The surface this nanobody covers is a stretch of β-strands and adjoining loops on an N-acetyltransferase from an Acholeplasmataceae bacterium. It mixes exposed hydrophobic side chains with polar groups and accessible backbone. All structures and outcomes described here come from computation, and none has been measured.

Target sequence: MIKIQHQMISYELDEKVVGFITFPLIKDGVVNINQTFTHTSHRGKGIAKELMDALYIHLKENNLKAVLNCSYAVKYFERYEEKKDVLA

Starting nanobody: EVQLLESGGGLVQPGGSLRLSCAASGRILRIYHMAWFRQAPGKERELVSEINNDGSTYYADSVKGRFTISRDNSKNTLYLQMNSLKPEDTAVYYCNAKIWSEGLLWNYWGQGTLVTVSS

Structure prediction before any mutation:
């Protein structure tokens, strides 16, 4: 299950956190996507992509823009260039 | 076994202050995220404040300016300083943390501590 908080989106299986992305607000309407994590037992299963896809929707729905400060997020938006509309 | 234990709740008059603590104990390698939630009778649990491992903080609008979240990594303890308390702050306050322990990352909840703001 994906859970979205104000500074973190996480993929949780009951009490186990198998992945997360942090995106603290750095000024009005702009978040910093600055950390990603995927547990080694779940790497290669698309957890990070599912989290970023959900985060993209969250940013769109809340009129938020993002700056990128983690390597996975940079690669994600390089691959999915159509989603760069949320980048600040 | 990791456990979260909240303390510092109690009865206080409007305008008063309380400091909540949440001590994490057990085999803790790293704490990635900590938060305070609260639940008033008949309401859903709501996020009050959170702090990431880089120190970034968030406050709900209803508490911004009155509450301060902090953490002491040397003691694995989360704090919530609550000033200018109002009757609408009455709730059970829960500590939540995402903690790496024994090769896994888990989402832990405390048992809660009751805060009552009343004349």
């Amino acid at each position: 299950m994906i859970k979205i908080q104000h500074q973190m989106i996480s993929y949780e299986l009951d009490e186990k956190v198998v992945g997360f992305i942090t995106f603290p607000l750095i000024k009005d309407g702009v978040v910093n996507i600055n950390q990603t994590f995927t547990h080694t037992s779940h790497r290669g299963k698309g957890i990070a992509k599912e989290l970023m896809d959900a985060l993209y929707i969250h940013l769109k729905e809340n009129n938020l823009k993002a700056v990128l400060n983690c390597s996975y997020a940079v690669k994600y938006f390089e691959r999915y260039e159509e989603k760069k509309d949320v980048l600040a | 076994e990791v456990q979260l234990l909240e303390s510092g709740g109690g009865l206080v008059q409007p305008g008063g202050s309380l400091r909540l603590s949440c001590a994490a104990s057990g085999r803790i390698l790293r704490i990635y995220h900590m938060a305070w939630f609260r639940q008033a009778p008949g309401k859903e649990r709501e996020l009050v404040s959170e702090i990431n491992n880089d120190g970034s903080t968030y406050y709900a609008d209803s508490v911004k300016g009155r509450f301060t979240i902090s953490r002491d990594n040397s003691k694995n303890t989360l704090y919530l300083q609550m000033n200018s308390l109002k009757p609408e702050d009455t709730a059970v306050y829960y500590c939540n943390a995402k903690i790496w322990s024994e090769g896994l990352l888990w989402n832990y909840w405390g048992q809660g501590t009751l805060v009552t703001v009343s004349s």

Numbering is sequential along each chain, without an antibody scheme. The binder's CDR2 meets the target loop Q5–Q7, while CDR3 runs alongside target E15–V17 and reaches F20, F37 and H39. Each round mutates the template, the best design so far, and is judged against it.

## Round 1: E50T

E50, in CDR2, hydrogen-bonds to target Q5 and the backbone of H6 and Q7, and also rests against Q7. Replacing it with threonine is predicted to weaken binding. No reliable pose emerges, probably because a short, neutral side chain cannot replace a carboxylate that accepts several hydrogen bonds.

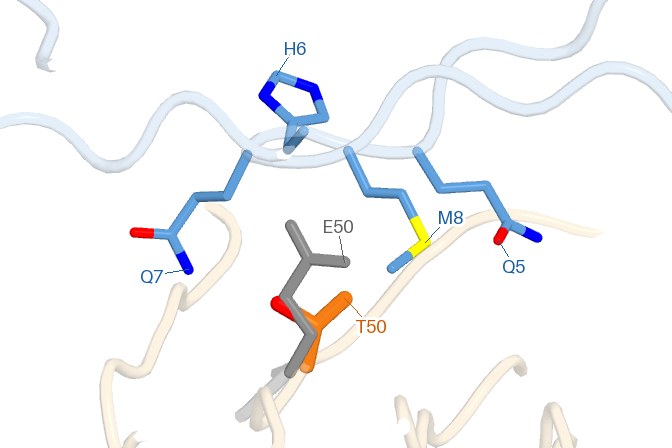
E50T near target Q5, H6, Q7 and M8, with the old side chain gray, the new one orange and target residues blue. Only one of the repeated predictions is pictured each time, with dashes for its possible hydrogen bonds; the text goes by what most predictions agree on, which may be fewer bonds.

## Round 2: Y58N

The CDR2 residue Y58 lies against target H6 and Q7 and hydrogen-bonds to H6. With asparagine here, the design is predicted to bind worse, and its placement is uncertain. Asparagine can form hydrogen bonds, but may lack the reach and broad face needed to cover this loop.

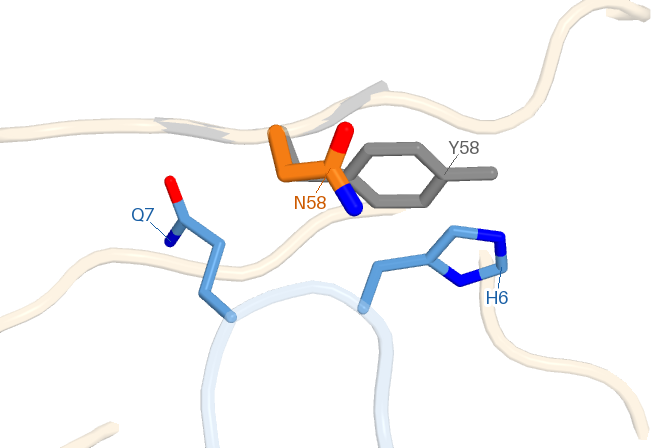
Y58N overlaid on the template's pose, beside target H6 and Q7.

## Round 3: N107Y

In CDR3, N107 makes a backbone-to-backbone hydrogen bond with target E15. Tyrosine is expected to reduce affinity and leaves the pose unresolved. That bond alone does not explain the result, since tyrosine has the same backbone groups, but the ring may crowd the pairing.

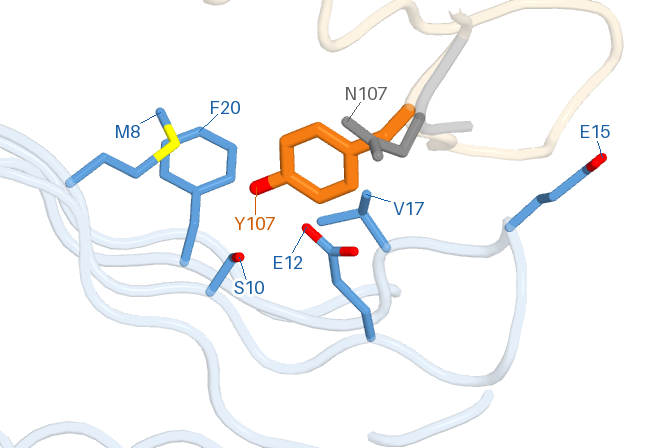
N107Y overlaid on the template's pose, near target E12, E15 and V17.

## Round 4: I51L+S56T+L105I

In CDR2, I51 grazes target Q7, while S56 has a backbone hydrogen bond with Q7 and touches P24. In CDR3, L105 pairs its backbone with target V17 and nestles against V17, F20 and F37. Together, the mutations leave predicted affinity essentially unchanged.

L51 makes no lasting contact, T56 retains only P24, and I105 loses F20 but keeps the rest. Binder N53 gains a hydrogen bond to target Q35, which may offset these losses. The template stays as it is.

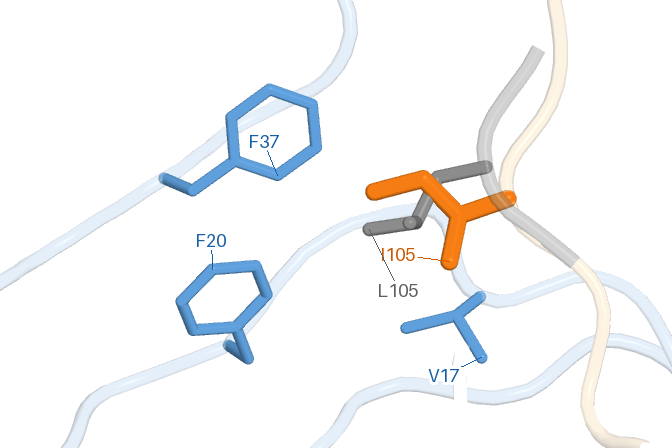
L105I among target V17, F20 and F37.

## Round 5: W106D

W106, in CDR3, leans on target E15 and K16. Aspartate is predicted to weaken binding, with no dependable pose. It might seem a partner for K16, but it removes a large packing surface and brings negative charge near E15, either of which could be costly.

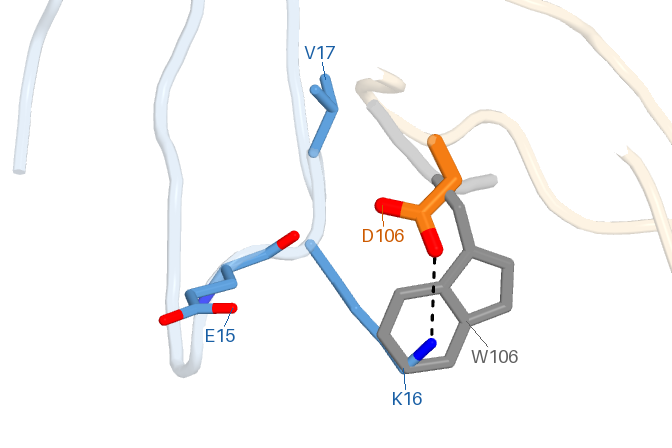
W106D beside target E15, K16 and V17.

## Round 6: E50Y

Tyrosine now replaces the glutamate that hydrogen-bonds to the target's Q5–Q7 loop. The variant is predicted to bind worse and cannot be placed with confidence. A hydroxyl on a bulky ring seems a poor substitute for two carboxylate oxygens.

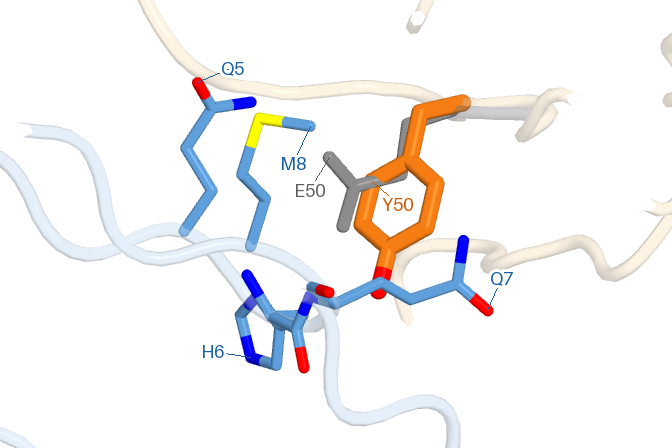
E50Y overlaid on the template's pose, near target Q5, H6 and Q7.

## Round 7: A35Q

A35, at the end of CDR1, has no persistent contact with the target. Glutamine here is expected to reduce affinity, and the pose becomes uncertain. No lost contact accounts for this, though the larger side chain may disturb neighboring binder residues.

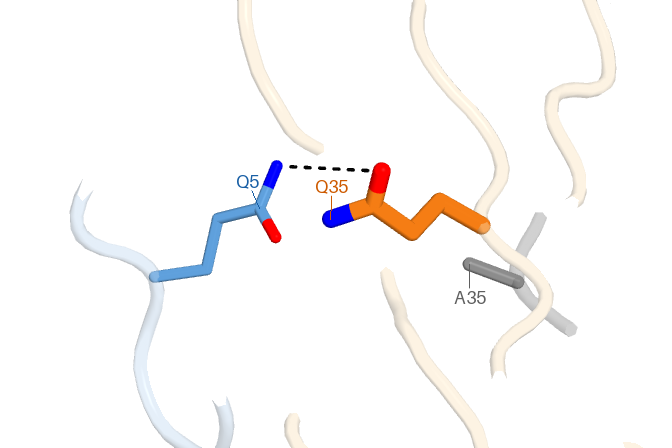
A35Q with target Q5.

## Round 8: I51W+K98N+G103P

Binder I51 only brushes target Q7. In CDR3, K98 forms a salt bridge with target E12, hydrogen-bonds to Q5 and lies against M8 and V17, while G103 has a backbone hydrogen bond with H39. The combination is predicted to weaken binding.

No convincing pose results. Asparagine cannot form the salt bridge, proline constrains the loop and tryptophan adds bulk, but their effects cannot be separated.

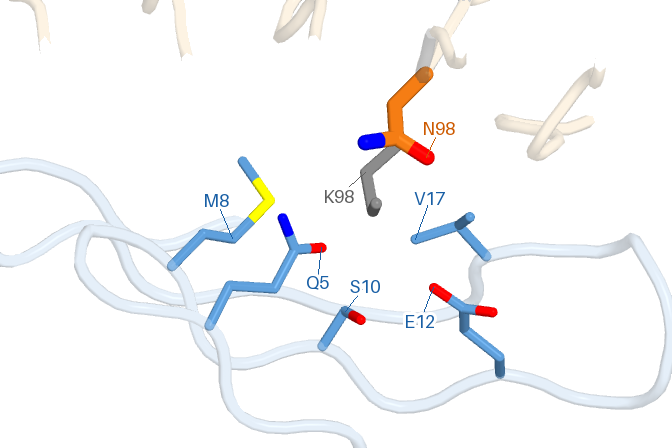
K98N overlaid on the template's pose, near target Q5, M8, E12 and V17.

## Round 9: E50L

Leucine takes the place of E50 and its hydrogen bonds to target Q5, H6 and Q7. This is expected to reduce affinity, and the binder finds no settled position. Leucine is close to glutamate in size, so the missing polar group is the likely problem.

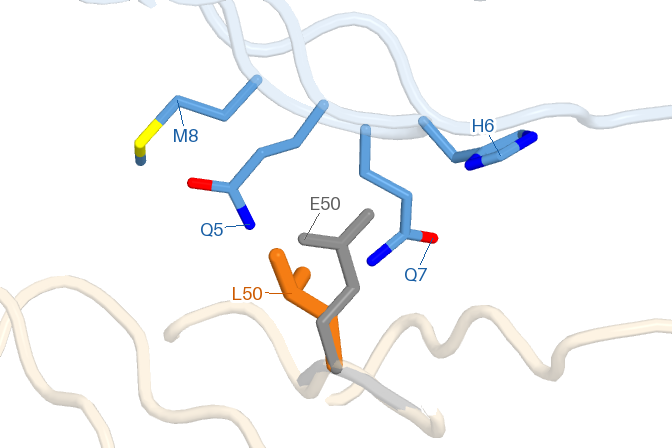
E50L overlaid on the template's pose, near target Q5, H6 and Q7.

## Round 10: L104M

L104, in CDR3, rests on target H39. Methionine is predicted to strengthen binding greatly. M104 keeps H39 and also reaches target K16, while binder N52 gains a hydrogen bond to Q7. The longer, unbranched side chain probably spans the space between K16 and H39 more easily. This variant becomes the template.

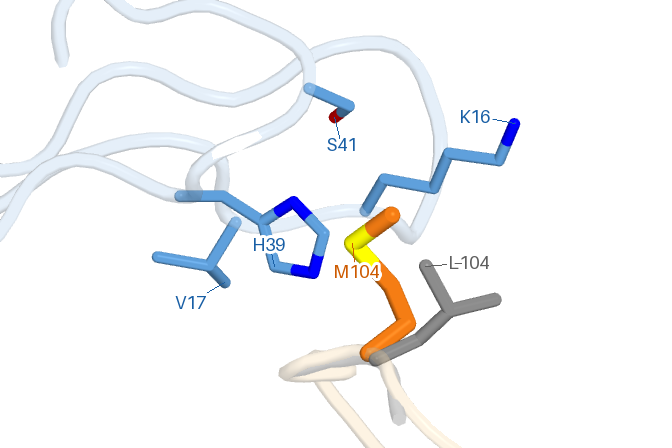
L104M near target K16, V17, H39 and S41.

## Round 11: Y32S+S56A+L105I

Y32, in CDR1, covers target F20. Binder S56 contacts Q7 and P24, and L105 contacts V17, F20 and F37. The triple mutant is predicted to bind far worse and has no trustworthy pose.

L105I was tolerated in round 4, but lost touch with F20. Shrinking Y32 as well may leave that ring uncovered, although S56A could also contribute.

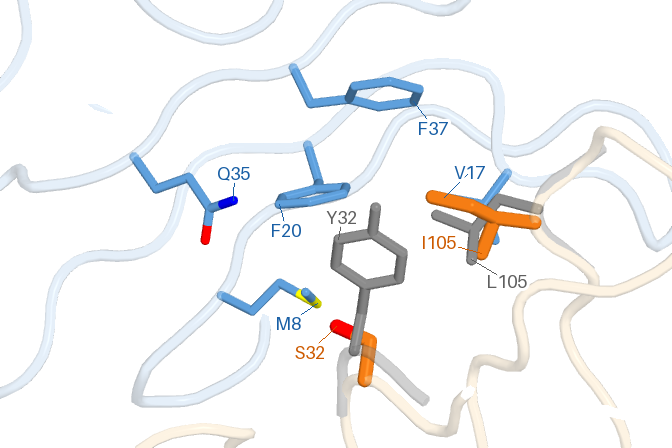
L105I and Y32S near target V17, F20 and F37.

## Round 12: S56R

Binder S56 sits against target P24 and has a backbone hydrogen bond with Q7. Arginine is expected to reduce affinity sharply, leaving no clear pose. Since threonine was accommodated in round 4, the position may accept small residues but not a long, charged one.

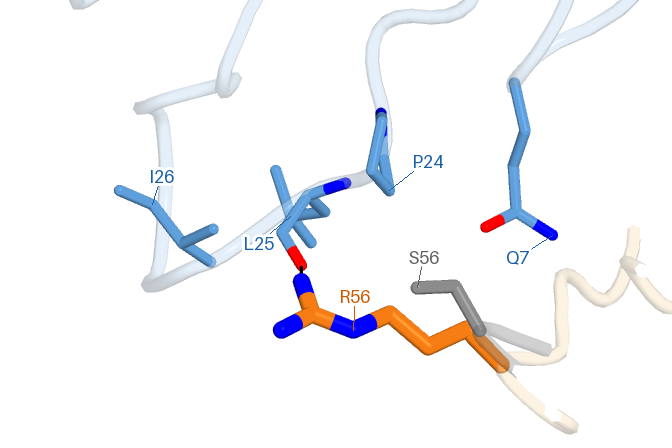
S56R near target Q7, P24, L25 and I26.

## Round 13: Y58N+K98N+W106I

Y58 covers target H6 and Q7, K98 pairs with E12 and touches M8 and V17, and W106 lies on E15 and K16. Mutating all three is predicted to weaken binding severely, and no pose is well defined. Y58N was already unfavorable alone, so the cost of the other two remains unknown.

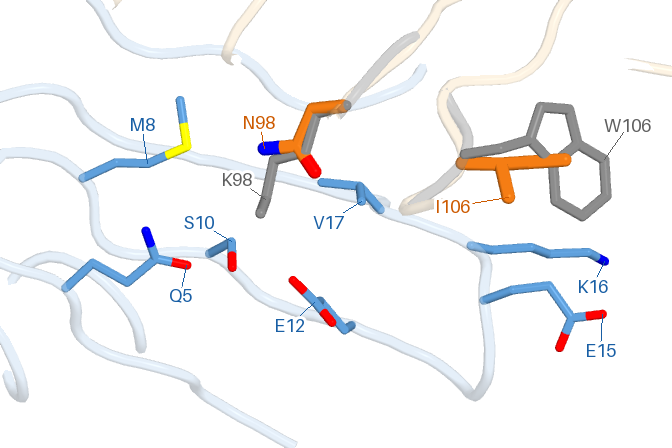
K98N and W106I overlaid on the template's pose, near target E12, E15, K16 and V17.

## Round 14: T57I

T57, in CDR2, makes only glancing contact with target Q7. Isoleucine is expected to enhance affinity. Its contact is just as faint, so the interface offers no explanation, although it may steady the strand between binder S56 and Y58. The mutation joins the template.

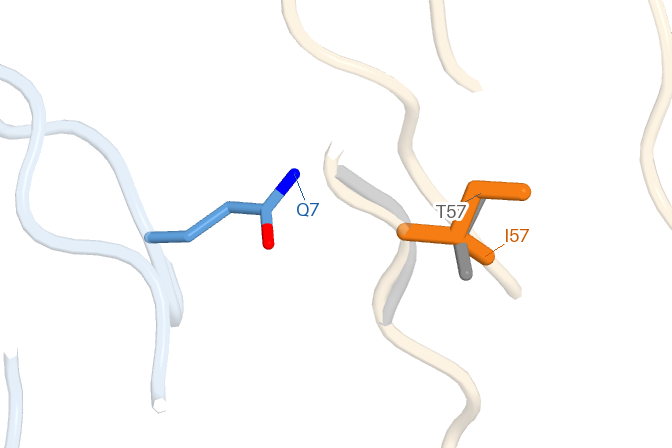
T57I beside target Q7.

## Round 15: N107F

Phenylalanine replaces N107, whose backbone pairs with target E15. The design is predicted to bind much worse, without a credible pose. Tyrosine was also unfavorable here, which points to the shared ring, or the loss of asparagine's amide, more than to tyrosine's hydroxyl.

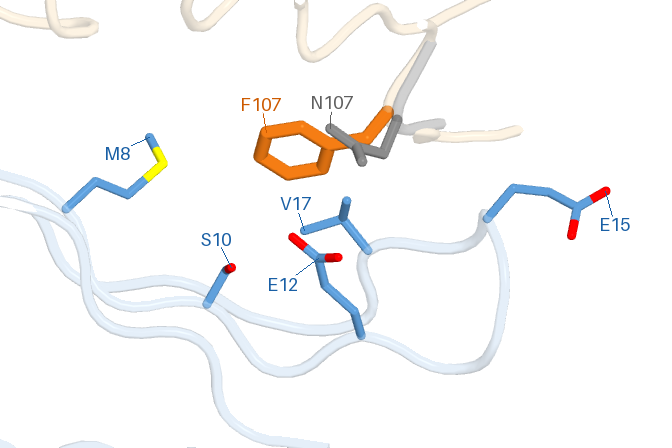
N107F overlaid on the template's pose, near target E12, E15 and V17.

## Round 16: H33Y+N53E+G103S

In the current template, H33 of CDR1 touches target M8 and hydrogen-bonds to Q5. N53 of CDR2 skims Q35, and G103 has its backbone hydrogen bond with H39. These mutations together are predicted to strengthen binding.

Y33 stays on M8, E53 hydrogen-bonds to Q35, and S103 preserves the bond to H39. Neither Y33 nor E50 now bonds to Q5, suggesting that those bonds are dispensable. Glutamate's longer reach may help, but no single mutation can be credited. All three are carried forward.

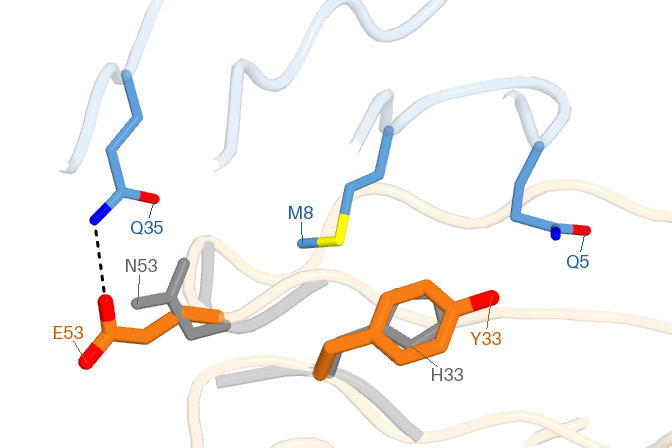
H33Y and N53E with target Q5, M8 and Q35.

## Round 17: Y32M+W100T+W106R

Three aromatic binder residues change at once: Y32 on target F20, W100 on F37 and H39, and W106 on E15 and K16. The set is expected to reduce affinity substantially and yields no reliable pose. Losing so much flat packing surface is a plausible cause, though each ring's share is unknown.

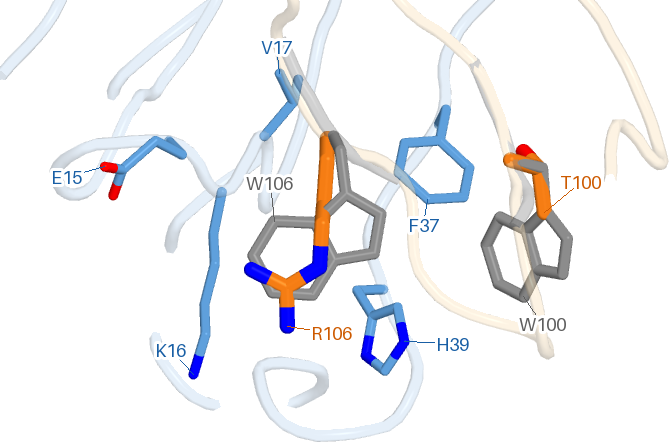
W106R and W100T overlaid on the template's pose, near target E15, K16, F37 and H39.

## Round 18: Y58I

Isoleucine replaces the tyrosine that covers target H6 and Q7 and hydrogen-bonds to H6. The variant is predicted to bind far worse, and its position is unresolved. Neither a polar nor an aliphatic replacement has matched tyrosine, so the ring, perhaps with its hydroxyl, appears to matter.

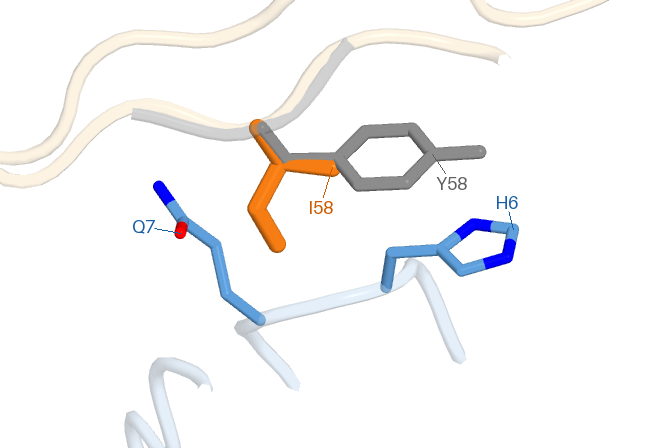
Y58I overlaid on the template's pose, beside target H6 and Q7.

## Round 19: E50D

E50 now hydrogen-bonds to the backbone of target H6 and Q7 and rests against Q7. With aspartate, predicted binding is about the same. D50 touches and hydrogen-bonds to Q7, while binder N52 loses a hydrogen bond to that residue. Set beside threonine, tyrosine and leucine, this suggests that the carboxylate matters more than its exact reach. The template keeps E50.

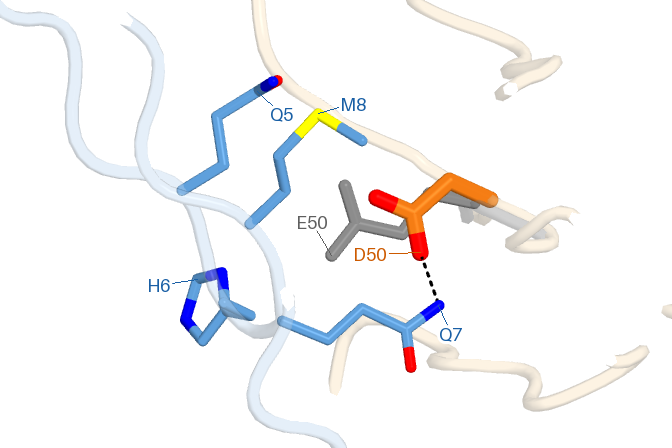
E50D near target Q5, H6, Q7 and M8.

## What the target wants

The best design is the one from round 16, carrying H33Y+N53E+T57I+G103S+L104M. It has a confidently modelled interface and is predicted to bind far better than the starting nanobody.

Final sequence: EVQLLESGGGLVQPGGSLRLSCAASGRILRIYYMAWFRQAPGKERELVSEINEDGSIYYADSVKGRFTISRDNSKNTLYLQMNSLKPEDTAVYYCNAKIWSESMLWNYWGQGTLVTVSS

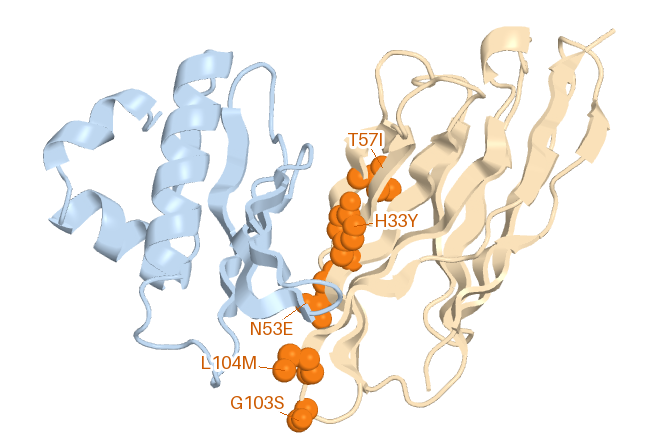
The final complex, with the target pale blue, the binder pale orange and side chains that differ from the start as orange spheres.

At the target's H6–Q7 loop, the predictions favor a carboxylate at binder position 50, tyrosine at 58 and a small residue at 56, with isoleucine at 57 helping for unclear reasons. Binder N52, E53 and D54 add hydrogen bonds to target Q7, Q35 and N34, respectively.

Along CDR3, they favor methionine at 104 to span target K16 and H39, tryptophan at 106 over E15 and K16, and asparagine at 107, with the backbones of 105 and 107 paired to V17 and E15. The best design also covers target M8, F20 and F37 with binder Y33, Y32, W100 and L105, and pairs K98 with E12, though these positions were changed only in combinations.

The predictions argue against neutral replacements at binder position 50, glutamine at 35, arginine at 56, aspartate at 106, aromatic rings at 107, and removing the rings that already cover the target.